# Side-chain changes in a minibinder against UPF0102 protein HYW89_01825

The target is UPF0102 protein HYW89_01825 from the Parcubacteria group.

Target sequence: MDKLLISIGQFHVLQNMPSVKRQFGDIGEKEAICYLKNSGYQILDTNYRVKNLGELDIIGEKNNKLFFFEVKTRDVKHESNFPHWTSITPKKKRNLKRICNLYLVDKQFPSNKEWQVDAIFVKVDFNTKNSFIEHLENILCEEYY

Starting minibinder: PTPAEVLRALSERAAEILRAVRRRSGAPIIVHFAARWIDADGEPRVYFVTGRRDGRDITVRVV

Predicted structure:
């Protein structure tokens, strides 16, 4: 079992593989999308990026209101992953608000379009494929402590 | 685990979260929980629980 770094000639291939954490995050985002569709949201966009500001993970619509979902994926083996959203920094809140407003302009929504930002925590067990979702509503306009 | 055990675990988690978090405005806190469980035959089972805190009142509903 000493073949872990054998293929020096294949070093480029190994460096191009997604990390375990990135693969884990992609699975979590897929689980979040499935949950949202089953909950009556229409998915409009995913992974909307604004250079030098950041990214919106999932954008959906329900009852003529926009929802921006921030997804965080965790290994189910962690005993506690709460309360993550009680510590969102003021800078992160400002950046999220900027990106959300840019999305409205980019997609030509009226400036008074109702919207909110929600958090979705996804816990995934890679071995069993079981997943657990915790969906907290409206995390930008309120402080959770 | 049985469906009843899964639902109880989700309900206890919802109550735990709702006891630990507060909004400064005093508006109700709403948390939705879903558990997607793939059994031995590969068929998914999904469990939903909604928790709400309104002041001191915590309610947890199985959906």
């Amino acid at each position: 079992m000493d073949k872990l770094l054998i293929s020096i000639g294949q070093f480029h291939v190994l460096q191009n593989m997604p990390s375990v954490k990135r693969q884990f995050g992609d699975i979590g985002e897929k689980e979040a999308i499935c949950y949202l569709k089953n909950s009556g949201y229409q998915i409009l966009d995913t992974n909307y990026r604004v250079k030098n500001l950041g990214e919106l993970d999932i954008i959906g619509e329900k009852n003529n209101k926009l929802f921006f979902f921030e997804v965080k994926t965790r290994d189910v083996k962690h005993e506690s992953n709460f309360p993550h959203w009680t510590s969102i920094t003021p800078k992160k809140k400002r950046n999220l608000k900027r990106i959300c407003n840019l999305y409205l302009v980019d997609k030509q929504f009226p400036s008074n379009k109702e919207w909110q930002v929600d958090a979705i925590f996804v816990k995934v067990d890679f071995n069993t494929k079981n997943s657990f979702i915790e969906h907290l509503e409206n995390i930008l306009c309120e402080e959770y402590y | 685990p049985t469906p009843a055990e899964v639902l109880r675990a989700l309900s206890e988690r919802a109550a735990e979260i709702l006891r630990a978090v507060r909004r400064r405005s005093g508006a109700p806190i709403i948390v939705h929980f879903a558990a997607r469980w793939i059994d031995a035959d590969g068929e998914p089972r999904v469990y939903f629980v909604t928790g709400r805190r309104d002041g001191r009142d915590i309610t947890v509903r199985v959906v």

Nothing here was measured: all structures and effects on binding are computed predictions.

## 1. Arg23Pro

According to the model, Arg23Pro probably lowers affinity for the target sharply. Arg23, in a binder loop, hydrogen-bonds to the backbone of target Glu137 and Asn138. Proline cannot donate such bonds and also restricts the loop's shape, either of which may explain why the candidate cannot be placed reliably on the target. The starting design remains the incumbent, the best design so far.

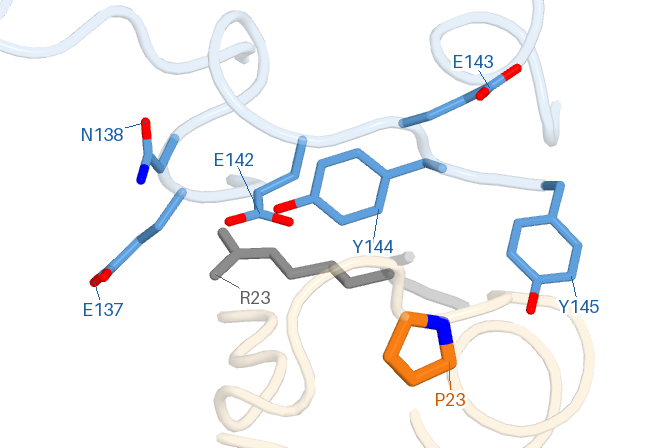
Arg23Pro laid onto the earlier pose, with the old side chain gray, the new one orange, and target residues including Glu137, Asn138 and Glu142 blue. Each close-up shows one of several predicted models, with close polar atoms joined by dashes; only those that persist from model to model count as bonds in the text.

## 2. Phe48Arg

Phe48Arg improves predicted affinity for the target. On the binder's second strand, phenylalanine rests against target Tyr35. Arginine preserves that contact and adds a hydrogen bond to target Ser39. The gain may come from that bond, or simply from replacing a hydrophobic ring beside a partly polar helix surface. The change is carried forward.

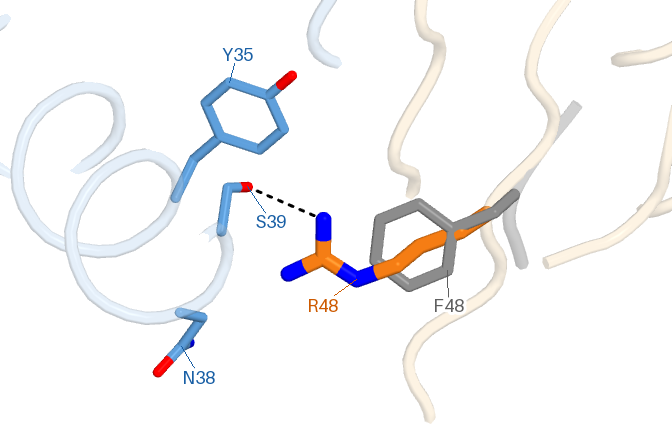
Phe48Arg with target Tyr35, Asn38 and Ser39.

## 3. Arg36Tyr

With Arg36Tyr, the binder's computed affinity falls steeply. Arg36, on the binder's first strand, pairs its backbone with that of target Ser131, whereas the tyrosine candidate has no dependable binding geometry. Tyrosine could make the same backbone bond, so the cause presumably lies in the ring's bulk or the missing charge. Arg36 forms a salt bridge with target Glu31 in the starting design, though not in the incumbent. The change is dropped.

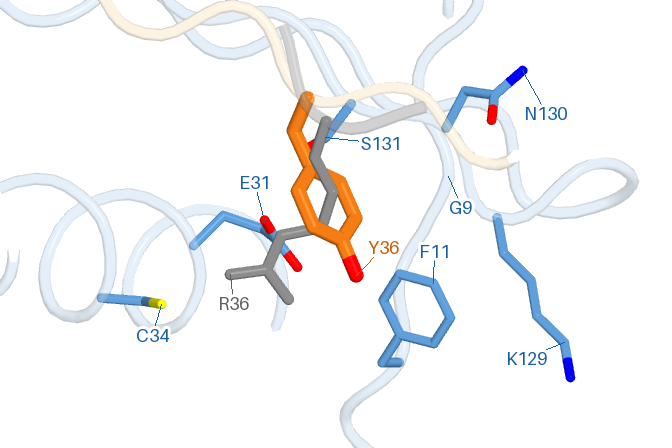
Arg36Tyr laid onto the earlier pose, with target residues including Glu31, Asn130 and Ser131.

## 4. Phe33Asp

The Phe33Asp candidate's modelled affinity probably sinks far below the incumbent's. Phe33, on the binder's first strand, lies against target Glu134; with aspartate, no trustworthy complex emerges. A carboxylate here would be likely to repel that glutamate, and aspartate is also a poor strand former. The incumbent stands.

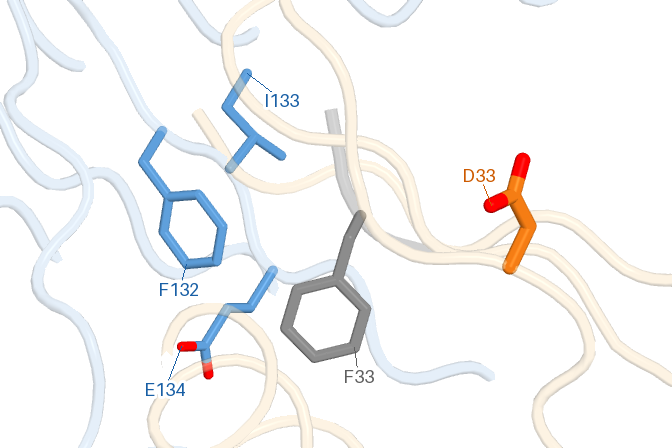
Phe33Asp laid onto the earlier pose, with target Phe132, Ile133 and Glu134.

## 5. His32Thr

Built from the incumbent, the His32Thr candidate is predicted to be the weaker binder. His32, on the binder's first strand, pairs with the backbone of target His135, packs against His135 and Glu137, and hydrogen-bonds to the latter. Threonine retains only the backbone pairing and leans on target Tyr35 instead, while binder Arg23 loses contact with target Glu142. The short side chain apparently cannot cover the same surface as the ring, and histidine stays.

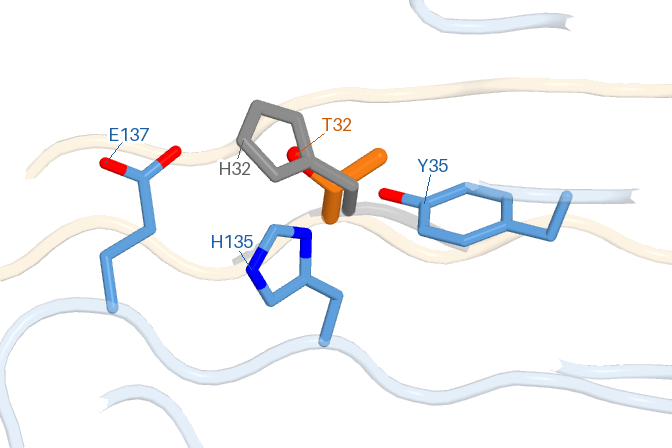
His32Thr with target Tyr35, His135 and Glu137.

## 6. Ala34Leu

The change Ala34Leu loosens the binder's predicted hold on the target. Ala34, on the binder's first strand, touches target Tyr35 and shares a backbone hydrogen bond with target Ile133. Leucine keeps both and adds packing against Ile133. Elsewhere, binder Ile17 meets target Glu134, and binder Arg48 loses its bond to target Ser39. The added contacts bring no net benefit, perhaps because leucine crowds the space beside the target's helix. Alanine is retained.

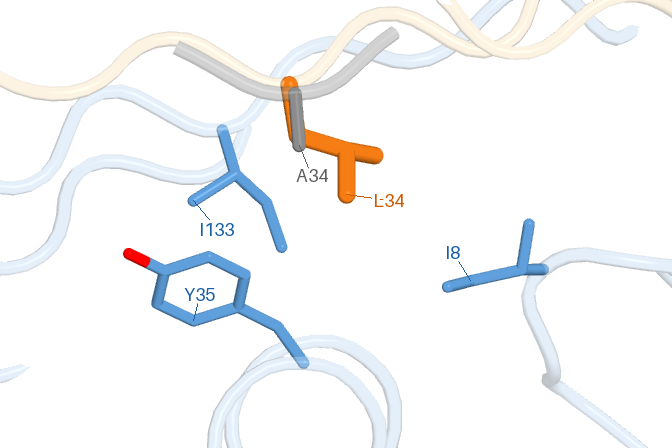
Ala34Leu with target Ile8, Tyr35 and Ile133.

## 7. Arg36Phe

Per the model, Arg36Phe probably lowers affinity by a wide margin. The binder shifts, so that its residue 36 pairs with target Ile133 instead of Ser131 and packs against target Tyr35 and Ile133. Binder Ala34 now pairs with target His135, and binder His32 takes over target Glu137 from binder Ile30. The strand has thus slipped by two residues. Together with the tyrosine result, this suggests that an aromatic ring here is a poor fit for the original register. The incumbent is unchanged.

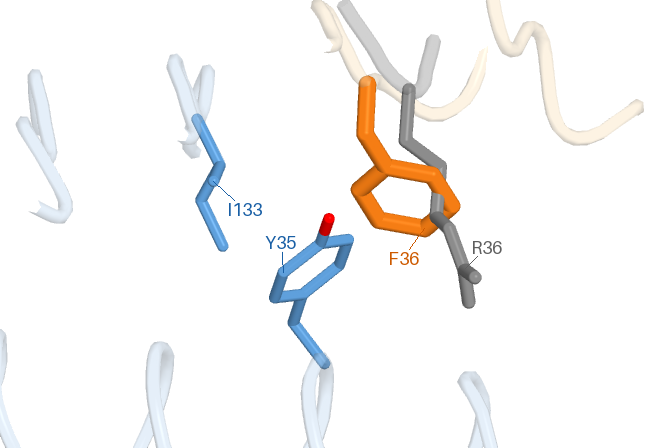
Arg36Phe with the old binder laid onto the new pose, beside target Tyr35 and Ile133.

## 8. Ile30Lys

Ile30Lys improves the computed affinity. On the binder's first strand, both residues pair with the backbone of target Glu137 and pack against it, so the contacts alone do not explain the gain. Lysine plausibly adds attraction to the nearby carboxylate, although no salt bridge appears. This candidate becomes the incumbent.

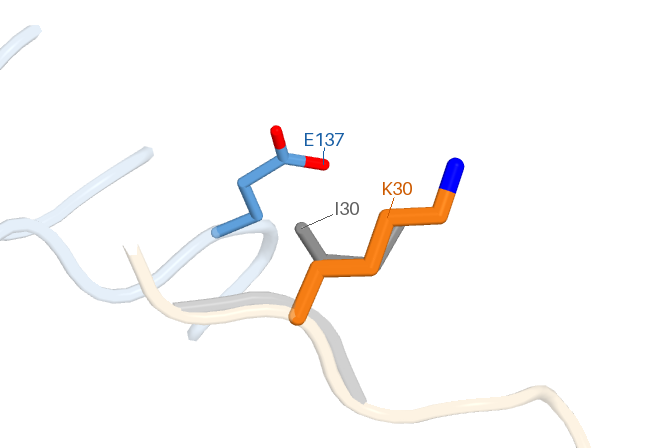
Ile30Lys with target Glu137.

## 9. Lys30Glu

With Lys30Glu, predicted affinity for the target falls a long way. The backbone bond to target Glu137 survives, but the packing is lost and two negative charges now sit close together. Binder Ala20 gains a backbone bond to target Tyr145, and binder Arg24 a salt bridge to target Glu143, without making up the loss. The order of lysine, then isoleucine, then glutamate points to charge as the deciding property. Lysine stays.

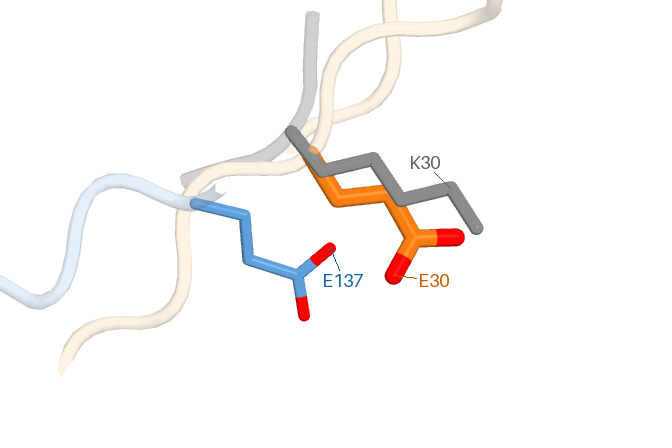
Lys30Glu with target Glu137.

## 10. His32Asn

The His32Asn candidate's expected affinity probably drops below the incumbent's. Asparagine reproduces much of what histidine does: backbone pairing and packing with target His135, and a hydrogen bond to target Glu137. It lacks the packing against Glu137, as threonine does, which suggests that the ring's surface matters beyond its hydrogen bonding. The change is set aside.

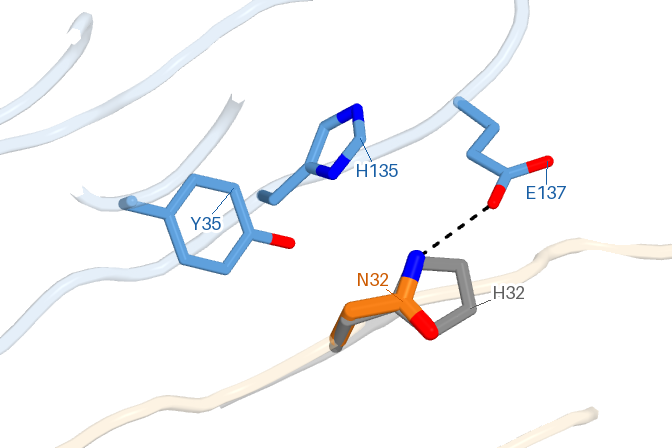
His32Asn with target Tyr35, His135 and Glu137.

## 11. Phe33Val

Made from the incumbent, the Phe33Val candidate is modelled as much the stronger binder. Phenylalanine at this stage lies against target Phe132 and Glu134, whereas valine only grazes target Ile133. Binder Ile17, on the helix, gains contact with target Glu134. Valine's own contacts cannot account for the result; it favors strand geometry, unlike aspartate, and its smaller size may let the binder's helix settle against the target. The change is carried forward.

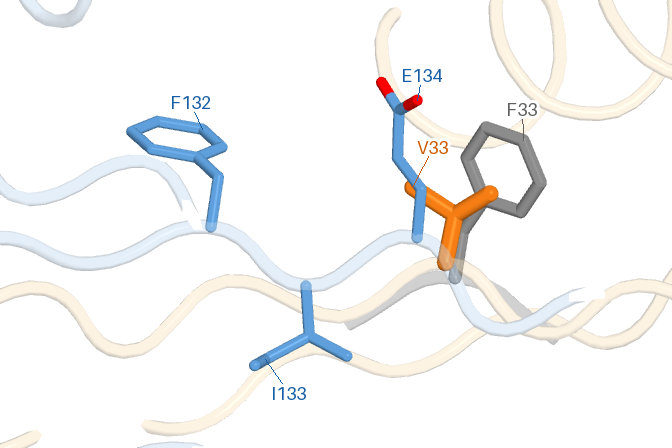
Phe33Val with target Phe132, Ile133 and Glu134.

## 12. Arg13Tyr

The change Arg13Tyr makes the binder's computed hold looser. From the binder's helix, Arg13 packs against target Glu134 and forms a salt bridge with it. Tyrosine maintains the packing and hydrogen-bonds to target Lys123 and Glu134, but these neutral interactions seem to be worth less than the charge pair. Arginine is kept.

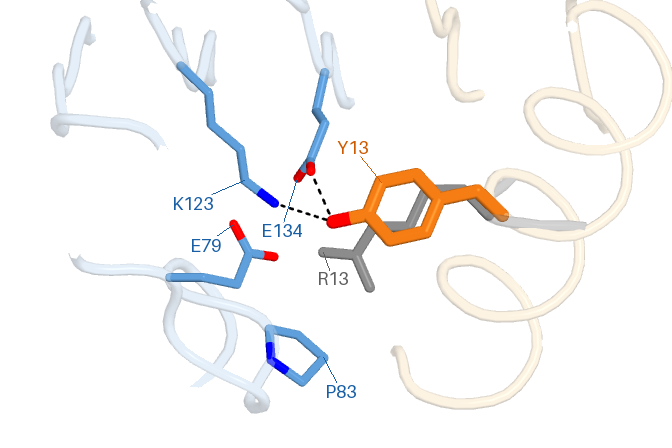
Arg13Tyr with target Glu79, Pro83, Lys123 and Glu134.

## 13. Arg24Phe

In the model, Arg24Phe probably does not alter affinity appreciably. Arg24, in the binder's loop, lies along target Glu143 and forms a salt bridge to it. Phenylalanine also lies against that residue, and a backbone hydrogen bond appears in place of the bridge. Either the exchange is even or this charge pair contributes little. The incumbent remains.

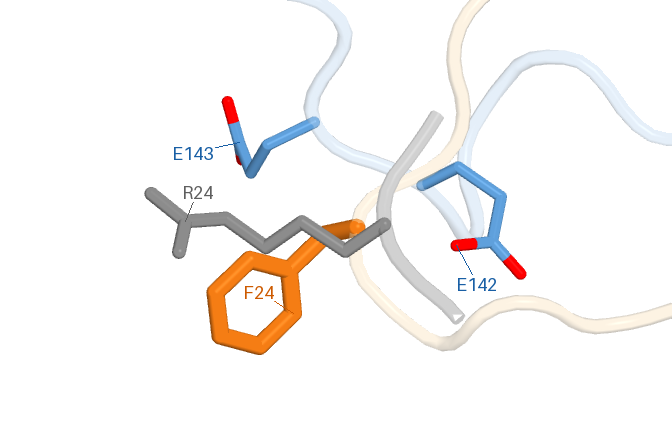
Arg24Phe with target Glu142 and Glu143.

## 14. Ala27Glu

Ala27Glu leaves predicted affinity about as it is. Binder Ala27, a loop residue, has no lasting contact with the target. Glutamate reaches target Asn138 with a hydrogen bond, while binder Val31 loses its packing against target Leu136. The two effects may cancel, and the change is not adopted.

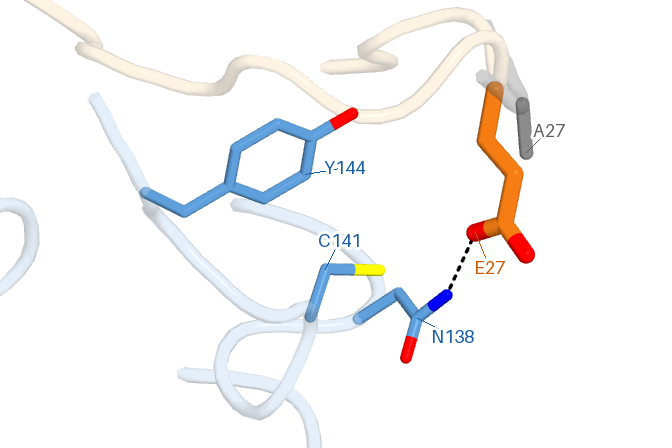
Ala27Glu with target Asn138, Cys141 and Tyr144.

## 15. Arg48Thr

With Arg48Thr, modelled affinity stays roughly where it was. Threonine gives up the hydrogen bond to target Ser39 and makes no persistent contact of its own. Binder Val21 gains contact with target Thr86, while binder Trp37 leaves target Phe132 and binder Ile38 loses its bond to target Asn130. The Ser39 bond therefore looks dispensable, and the earlier gain at this position may owe more to removing phenylalanine. The incumbent keeps arginine.

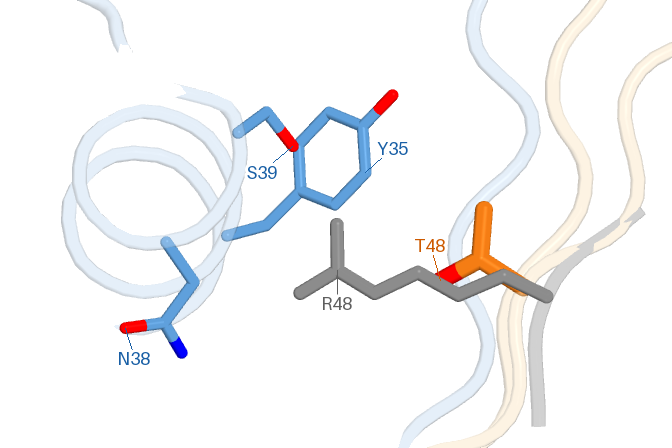
Arg48Thr with target Tyr35, Asn38 and Ser39.

## 16. Ala34Ser

The Ala34Ser candidate's predicted affinity probably stays level with the incumbent's. Like alanine, serine touches target Tyr35 and pairs with the backbone of target Ile133; its hydroxyl adds no bond to the target. Set beside the leucine result, this suggests that small size matters more here than polarity. Alanine remains.

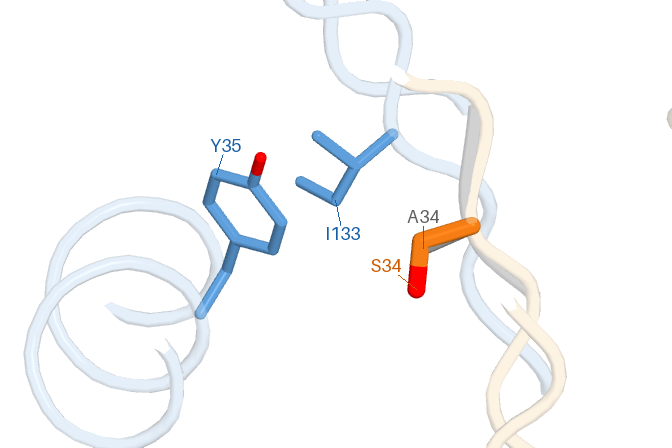
Ala34Ser with target Tyr35 and Ile133.

## The final design and what the target favors

The best design overall is candidate 11, which carries Ile30Lys/Phe33Val/Phe48Arg. Its interface is modelled with confidence, and it is predicted to bind far better than the starting design.

Final sequence: PTPAEVLRALSERAAEILRAVRRRSGAPIKVHVAARWIDADGEPRVYRVTGRRDGRDITVRVV

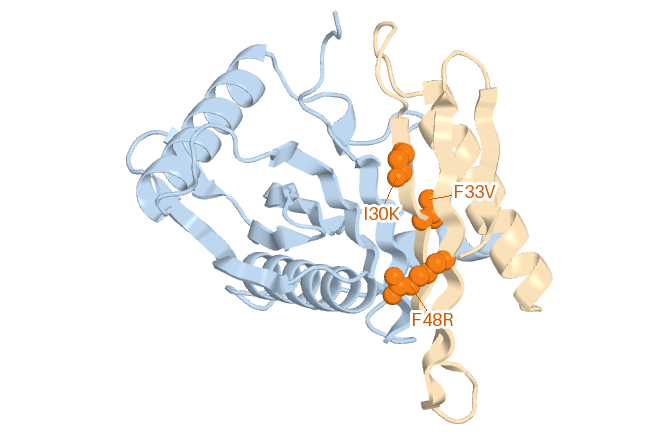
The whole final complex, with the target pale blue, the binder pale orange and the Ile30Lys/Phe33Val/Phe48Arg side chains as orange spheres.

The predictions favor a binder strand paired with the target's strand, with binder positions 30, 32, 34 and 36 bonded through the backbone to target Glu137, His135, Ile133 and Ser131, respectively. Along this binder strand they prefer a positive charge at 30, histidine at 32, compact valine at 33, a small residue at 34 and arginine at 36. Off the strand, they favor binder Arg13 paired with target Glu134, and binder Arg23 bonded to the backbone of target Glu137 and Asn138. Binder positions 24 and 27 tolerate the changes tried, and 48 accepts arginine or threonine about equally.

The predictions disfavor acidic residues at binder positions 30 and 33, close to the target's glutamates. They also weigh against aromatic rings at 13, 33, 36 and 48, a bulky side chain at 34, smaller polar substitutes for histidine at 32, and proline at 23.